# Sequence variants of a minibinder against an archaeal AsnC/Lrp protein

The target was an archaeal transcription regulator AsnC/Lrp ligand binding domain-containing protein.

Target sequence: MVIGITMVKVVHGQERSVYCSIKGKDGILDVYHIFGEYDFFVVLQAEGLVKLSELMENIQETHNVVLARTILVGWDSGLQEHPAAKAQV

Starting binder sequence: SKLKLLRFYRRMGTILVNMSMALIAAGDPAKAAETRQYVSDVISFLRTSIATAEQLQIEIEEEGGDKFLMREAKELKKLTEKMLAKLEAQ

Co-folded model of the target and the binder:
């Protein structure tokens, strides 16, 4: 399993609607409502990088999402190696 | 809850900064652009953490000024500003 944080900007005034669209989806562990440049941080968990990318794209394509960027956090036990795994050494 | 959010930012900020510093220290020329992008995204996360800590202080004061939560929010801001300065100096 890989863990990522997706920083999400939404259309102003649509925060609750986007939250409801995202909350509870498979692979979404937590959604934090935040202040500043972004509106949400979404904690993602997926079986691999391909699945993580698909999940990030799904969030980006959600109605009223303006921008989404994902930061790779790391691996859960039993996960595949990632190109950034080199940084763990 | 506000405490959960403050602890989330503190934990994730520390992990992301440590990863950023490790990537910078590795100095792999073949991955230099990827490293710069990763660090740029972490900087955005830290700036958001600071802005959220500032907003939480306002909300905590409006809700009766819980001294423990106020201390946690102020400490997060201070820590995060140090981490941000460290990365921006790279």
């Amino acid at each position: 399993m890989v863990i990522g944080i997706t920083m999400v900007k939404v259309v102003h005034g649509q925060e609750r609607s986007v939250y409801c669209s995202i909350k509870g989806k498979d692979g979404i562990l937590d959604v934090y409502h935040i202040f500043g440049e972004y509106d949400f941080f979404v904690v993602l968990q997926a079986e691999g990088l391909v699945k993580l990318s698909e999940l990030m794209e799904n969030i980006q394509e959600t109605h009223n999402v303006v921008l989404a960027r994902t930061i790779l956090v790391g691996w859960d036990s039993g996960l595949q190696e990632h190109p950034a795994a080199k940084a763990q050494v | 809850s506000k405490l959960k959010l403050l602890r989330f930012y503190r934990r994730m900020g520390t992990i992301l900064v440590n990863m950023s510093m490790a990537l910078i220290a590795a100095g792999d020329p073949a991955k230099a652009a990827e490293t710069r992008q990763y660090v740029s995204d972490v900087i955005s996360f830290l700036r958001t953490s600071i802005a959220t800590a500032e907003q939480l202080q306002i909300e905590i004061e409006e809700e009766g000024g819980d001294k423990f939560l106020m201390r946690e929010a102020k400490e997060l801001k201070k820590l995060t500003e140090k981490m941000l300065a460290k990365l921006e100096a790279q």

All structures and binding outcomes described here were computed, not measured.

## 1. A22P/T52K

Binder A22, in helix 1, had no stable target contact, while T52, in helix 2, hydrogen-bonded to the backbone of target F35. A22P/T52K was predicted to make a much looser binder than the parent sequence and was discarded. The variant could not be placed reliably on the target. Proline may have disrupted helix 1, or lysine may have fitted poorly beside the target loop.

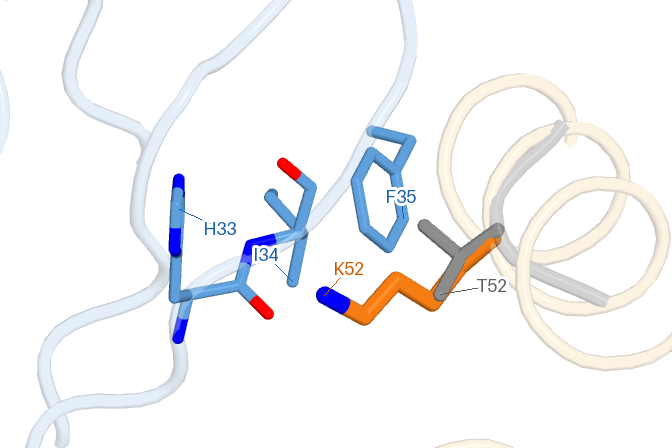
T52K overlaid on the parent pose near target H33, I34 and F35, with the old side chain gray, the new one orange and target residues blue. Throughout, dashed lines are the polar contacts of just the one model drawn; a bond that most other predictions lack is treated as absent in the text.

## 2. M19N

Binder M19, in helix 1, only grazed target V73. M19N appeared beneficial to predicted binding and entered the parent sequence. N19 hydrogen-bonded to the backbone of target V73, although removing a long, poorly packed methionine may have mattered more than adding this bond.

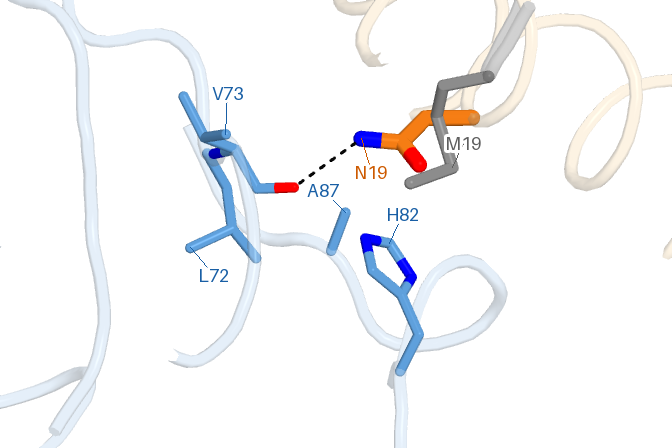
M19N with target L72, V73, H82 and A87.

## 3. T48N

Binder T48, in helix 2, rested against target I34 and F41. Modelled on the target, T48N was a probable improvement and was carried forward. N48 kept both contacts and added hydrogen bonds to the backbone of target F35 and Y38. Its amide, which can both donate and accept hydrogen bonds, probably matched loop backbone groups that threonine could not reach.

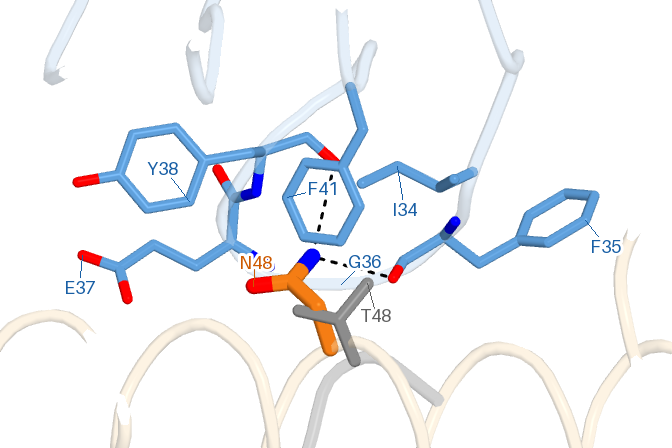
T48N with target residues I34 to Y38 and F41.

## 4. L23N/T52V

Binder L23, in helix 1, made no persistent target contact, whereas T52 touched target F35 and hydrogen-bonded to its backbone. Compared with the parent sequence, L23N/T52V produced far looser computed binding and was dropped. No reliable binding mode emerged. Valine lacks the hydroxyl of threonine, and asparagine may have destabilized helix 1, but the two effects were not separated.

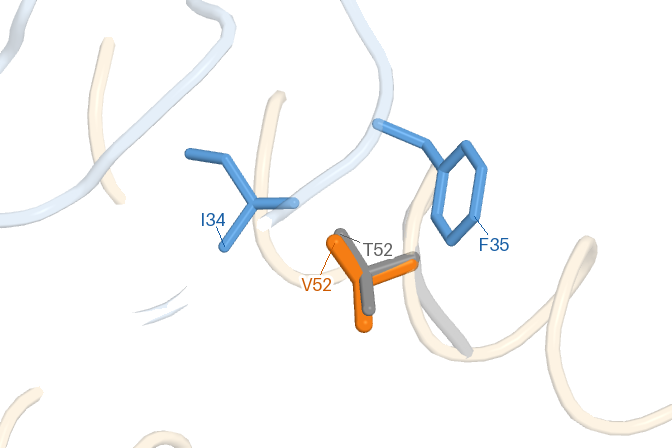
T52V overlaid on the parent pose near target I34 and F35.

## 5. D28N

D28 lay in a binder loop and did not engage the target. D28N was predicted to make the binder neither tighter nor looser than the parent sequence and was not kept. N28 likewise found no partner, suggesting that this charge mattered little. Elsewhere, binder N48 gained a contact with target G36.

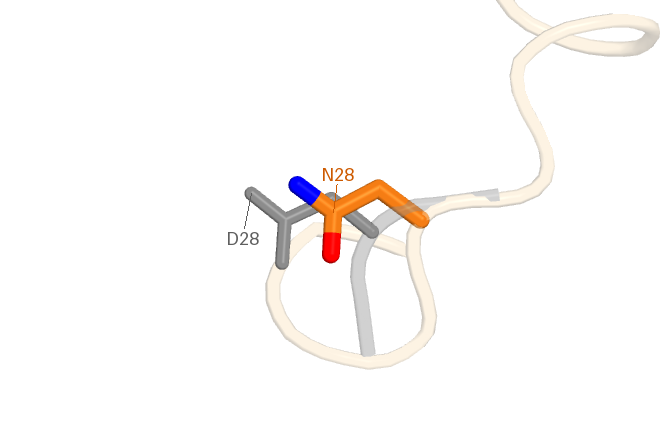
D28N, with no target residue close enough to be drawn.

## 6. S44E

Binder S44, in helix 2, lay against target M7. S44E appeared favorable for modelled binding and was retained. E44 instead contacted target Y38 and formed a hydrogen bond with it. The longer side chain probably helped by reaching this aromatic loop residue.

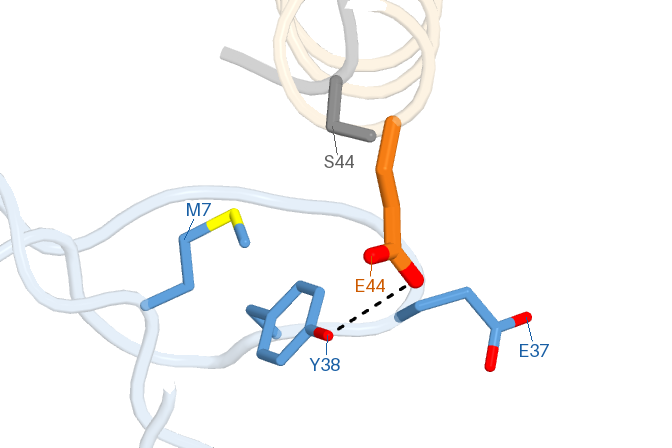
S44E with target M7, E37 and Y38.

## 7. E44Y/E59N/K74E

Binder E44 touched and hydrogen-bonded to target Y38, E59 in helix 2 brushed target F35, and K74 in helix 3 had no lasting target contact. In the computed complex, E44Y/E59N/K74E was a probable improvement, and all three edits were adopted.

Y44 packed against target M7 and Y38, while N59 and E74 added no contacts. Binder I15 gained contact with target V73, but binder Y9 lost target I34, and binder T52 lost its hydrogen bond to target F35. A ring bridging two target side chains was a plausible source of the gain, though E44Y was not tested alone.

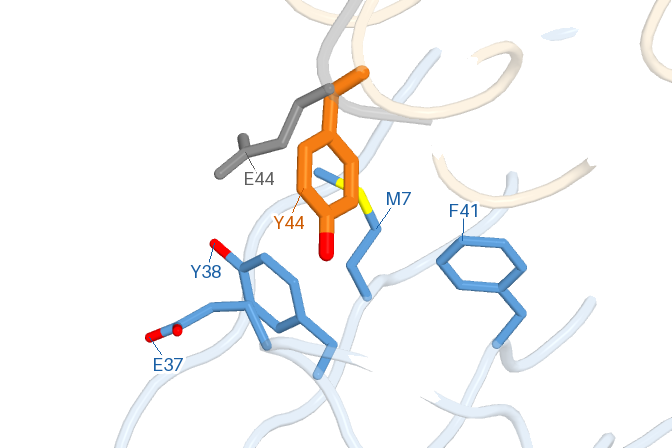
E44Y with target M7, E37, Y38 and F41.

## 8. Y9L/E75K

Binder Y9, in helix 1, contacted target F41, while E75, in helix 3, had no regular target partner. Y9L/E75K produced tighter predicted binding than the parent sequence, and both edits were kept.

L9 still met target F41, and K75 remained uninvolved. Binder V42 gained contact with target I71, and binder N48 with target I34 and G36, while binder I15 lost target V73. The smaller leucine may have let the helices settle more closely, but an effect of the charge reversal could not be excluded.

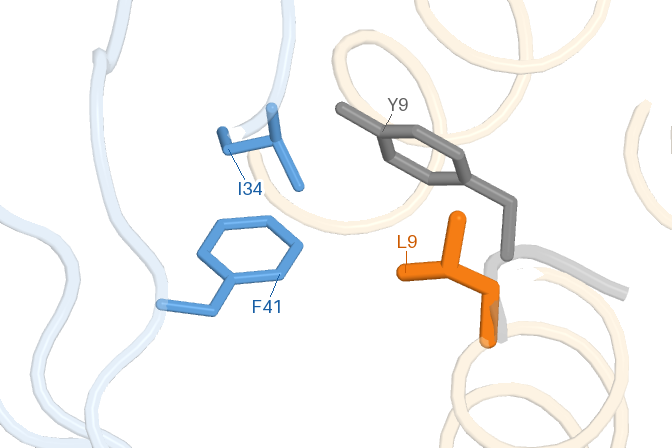
Y9L with target I34 and F41.

## 9. Y38I

Binder Y38, in helix 2, lay against target I71 and L72 and hydrogen-bonded to the L72 backbone. By prediction, Y38I made the binder neither tighter nor looser than the parent sequence, and it was not adopted. I38 held no stable contact with the target. The contacts did not explain why this loss was tolerated.

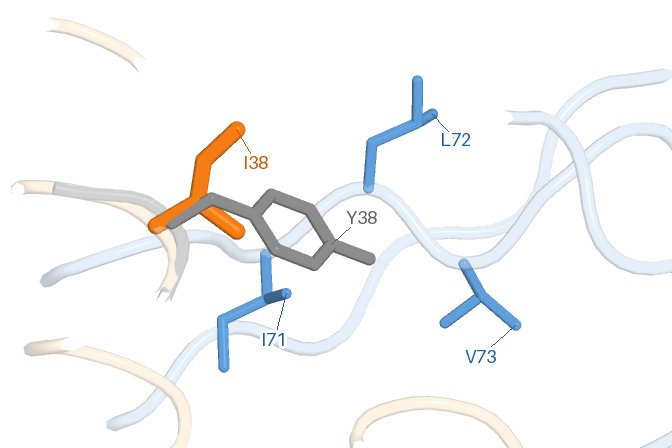
Binder Y38I with target I71, L72 and V73.

## 10. F8A/Y38R

Binder F8, in helix 1, sat among target I5, Y32, F41 and V43, while binder Y38 engaged target I71 and L72. F8A/Y38R appeared strongly detrimental to predicted binding and was rejected.

A8 reached only target Y32 and F41, and R38 kept only the hydrogen bond to the target L72 backbone. The binder shifted: its Q37 and V42 lost target R69 and I71, its F45 gained target M7, and its N48 exchanged the backbone of target F35 for that of E37. Removing a ring from a hydrophobic patch was a likely cause, although arginine may also have contributed.

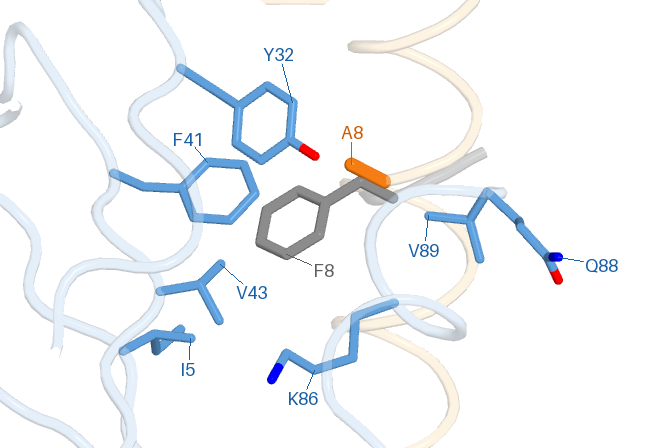
F8A with nearby target residues, including I5, Y32, F41 and V43.

## 11. Y44F

In the parent sequence, binder Y44 contacted target M7, E37 and Y38. Modelled on the target, Y44F was probably neutral, and tyrosine was retained. F44 preserved all of these contacts, suggesting that the hydroxyl contributed little.

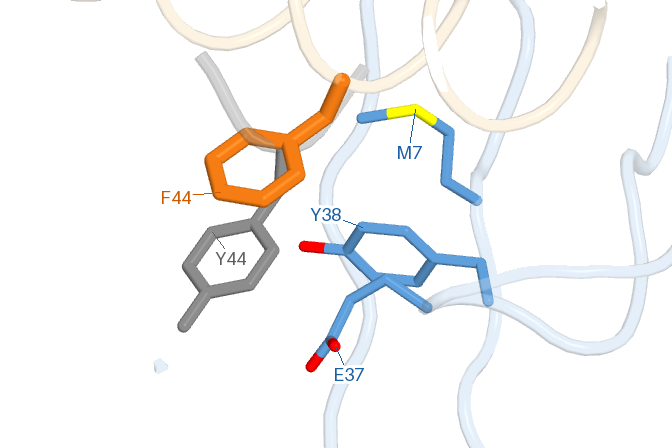
Y44F with target M7, E37 and Y38.

## 12. Y44I

This edit replaced the binder Y44 ring, which spanned target M7, E37 and Y38, with a branched aliphatic side chain. Y44I produced computed binding equivalent to that of the parent sequence and was not carried forward.

I44 kept target M7 and Y38 but lost E37. Binder Q37 and V42 lost target R69 and I71, and a hydrogen bond from binder N48 moved from the backbone of target F35 to that of E37. Nonpolar contact with target M7 and Y38 seemed sufficient without an aromatic ring.

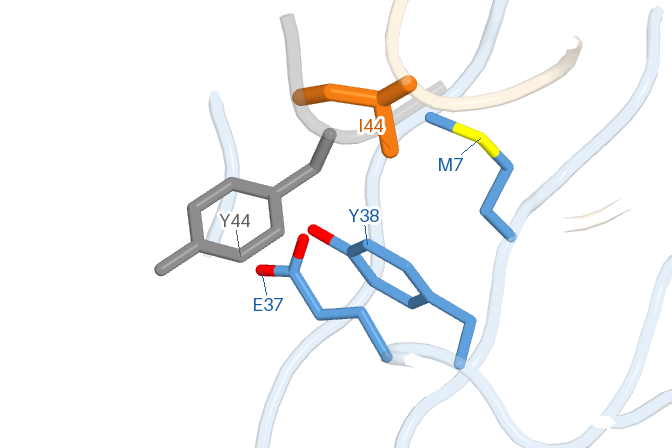
Y44I with target M7, E37 and Y38.

## 13. E74K

Binder E74, in helix 3, had no sustained target contact. E74K, which restored the starting residue, was predicted to leave the binder neither tighter nor looser, so the parent sequence kept glutamate. K74 also stayed clear of the target, suggesting that K74E had contributed little to variant 7.

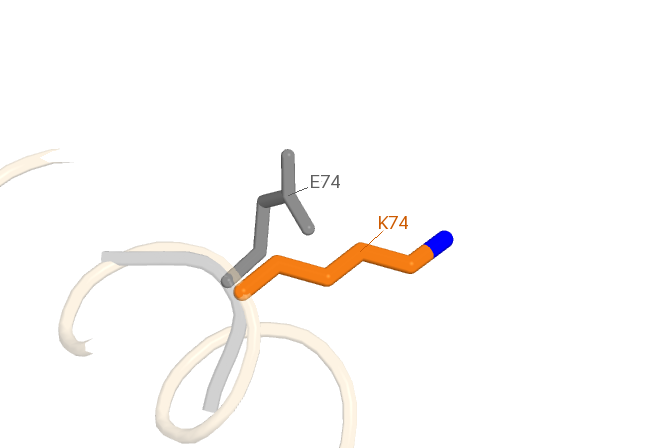
E74K, with no target residue near enough to be shown.

## 14. N19G

Binder N19 hydrogen-bonded to the backbone of target V73. N19G appeared inconsequential for modelled binding and was not retained. G19 made no stable target contact, so the bond seemed dispensable. The gain in variant 2 may therefore have come mainly from removing methionine.

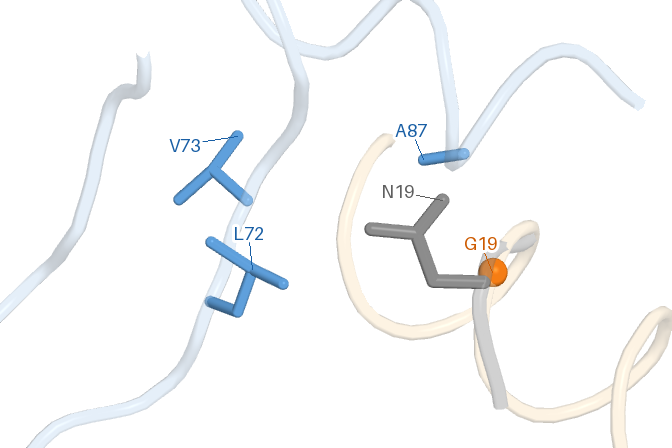
N19G with target L72, V73 and A87.

## 15. I15T/Q55D

Binder I15, in helix 1, lightly touched target V73, and Q55, in helix 2, rested on target F35. In the computed complex, I15T/Q55D probably made no difference, and neither edit was kept. T15 and D55 preserved those contacts, although binder T52 no longer packed against target F35. Both positions seemed peripheral enough to accept shorter polar side chains.

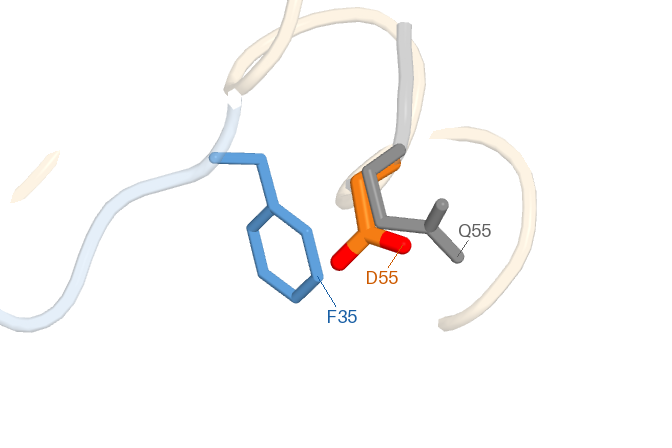
Q55D with target F35.

## 16. Q55A

This edit trimmed binder Q55, which lay against target F35, to alanine. Q55A produced predicted binding equivalent to that of the parent sequence, which was left unchanged. A55 still touched target F35, implying that the contact depended on the position of the helix more than on the glutamine amide.

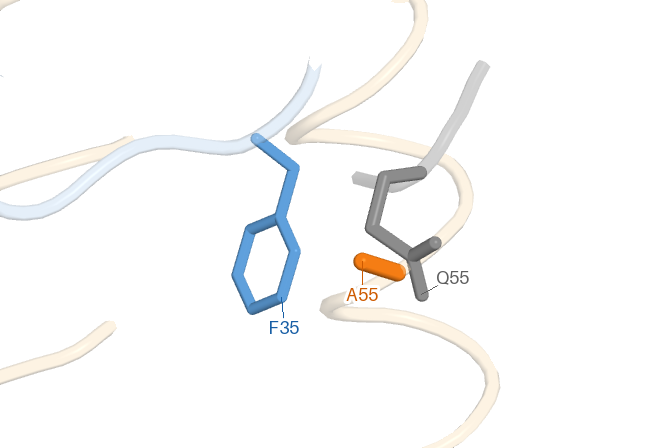
Q55A with target F35.

## 17. F8Y/Y38D/N48L

Binder F8 contacted target I5, Y32, F41 and V43, and binder Y38 engaged target I71 and L72. Binder N48 touched target I34, G36, Y38 and F41 and hydrogen-bonded to the backbone of target F35 and Y38. F8Y/Y38D/N48L was predicted to make a far looser binder than the parent sequence and was discarded.

No dependable pose was obtained. Leucine cannot form the side-chain hydrogen bonds of asparagine, and the other edits brought a hydroxyl and a charge toward nonpolar surfaces. Any of these changes could have been responsible.

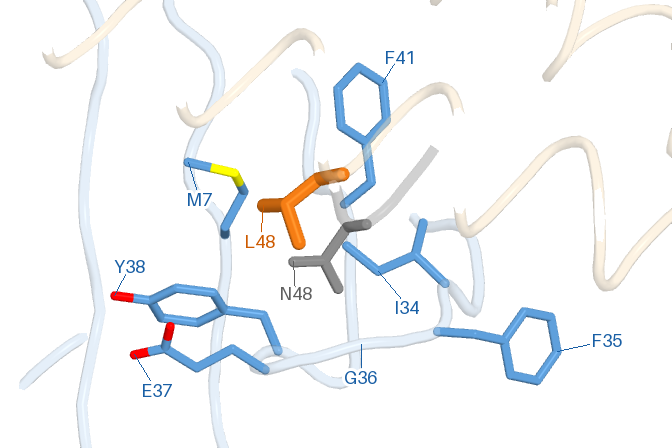
N48L with target M7, I34 to Y38, and F41.

## 18. F45E

Binder F45, in helix 2, packed against target I5 and F41. F45E appeared severely detrimental to computed binding and was rejected. The variant had no well-defined position on the target, probably because the edit removed aromatic packing and would have buried a carboxylate against hydrophobic strand residues.

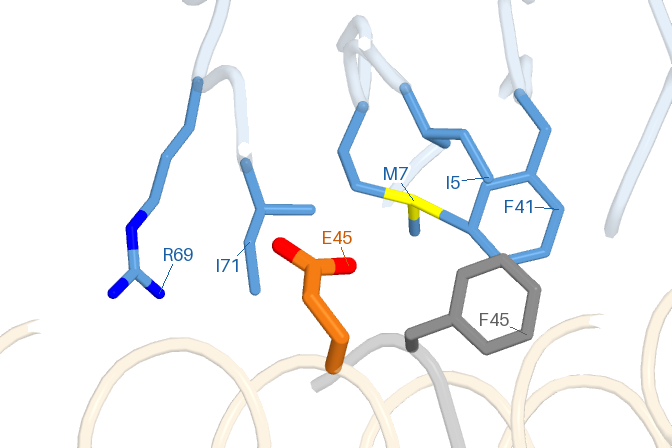
F45E with target I5, M7, F41, R69 and I71.

## Final design and target preferences

Variant 8 was the best design overall and was predicted to bind far better than the starting binder. It carried Y9L/M19N/S44Y/T48N/E59N/K74E/E75K.

Final binder sequence: SKLKLLRFLRRMGTILVNNSMALIAAGDPAKAAETRQYVSDVIYFLRNSIATAEQLQINIEEEGGDKFLMREAEKLKKLTEKMLAKLEAQ

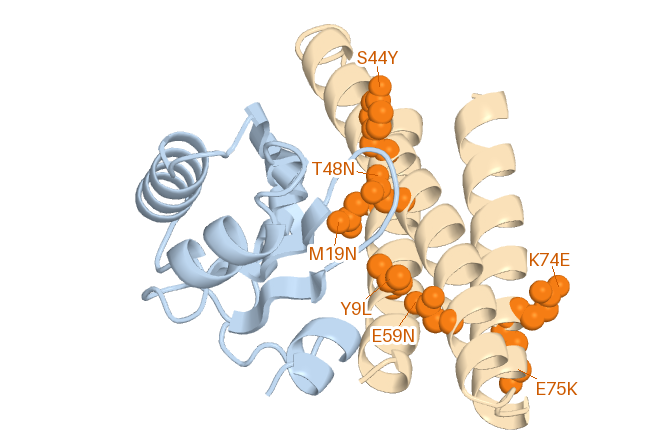
The final complex, with the target pale blue, the binder pale orange and side chains that differ from the start as orange spheres.

The predictions favored a hydrophobic face, formed by binder helices 1 and 2, over the target strands. Binder F8 and F45 covered the patch around target I5 and F41, supported by binder L9 and M12, while binder L16 and V42 met target I71. Salt bridges joined binder K4 to target D30 and binder D41 to target R69, although neither was tested.

At the target loop from I34 to Y38, the predictions favored asparagine at binder position 48, where it hydrogen-bonded to the backbone. Binder position 44 suited a side chain that reached both target M7 and Y38, with tyrosine, phenylalanine and isoleucine performing alike. At binder position 19, asparagine was preferred to methionine, and glycine later served equally well. Binder positions 15, 55 and 74 tolerated the replacements tried, and position 38 tolerated isoleucine.

The predictions argued most directly against a negative charge at binder position 45. They also disfavored the combinations that altered binder F8 and Y38, with or without N48L, and those that paired a T52 replacement with A22P or L23N, although no single edit could be blamed in those variants.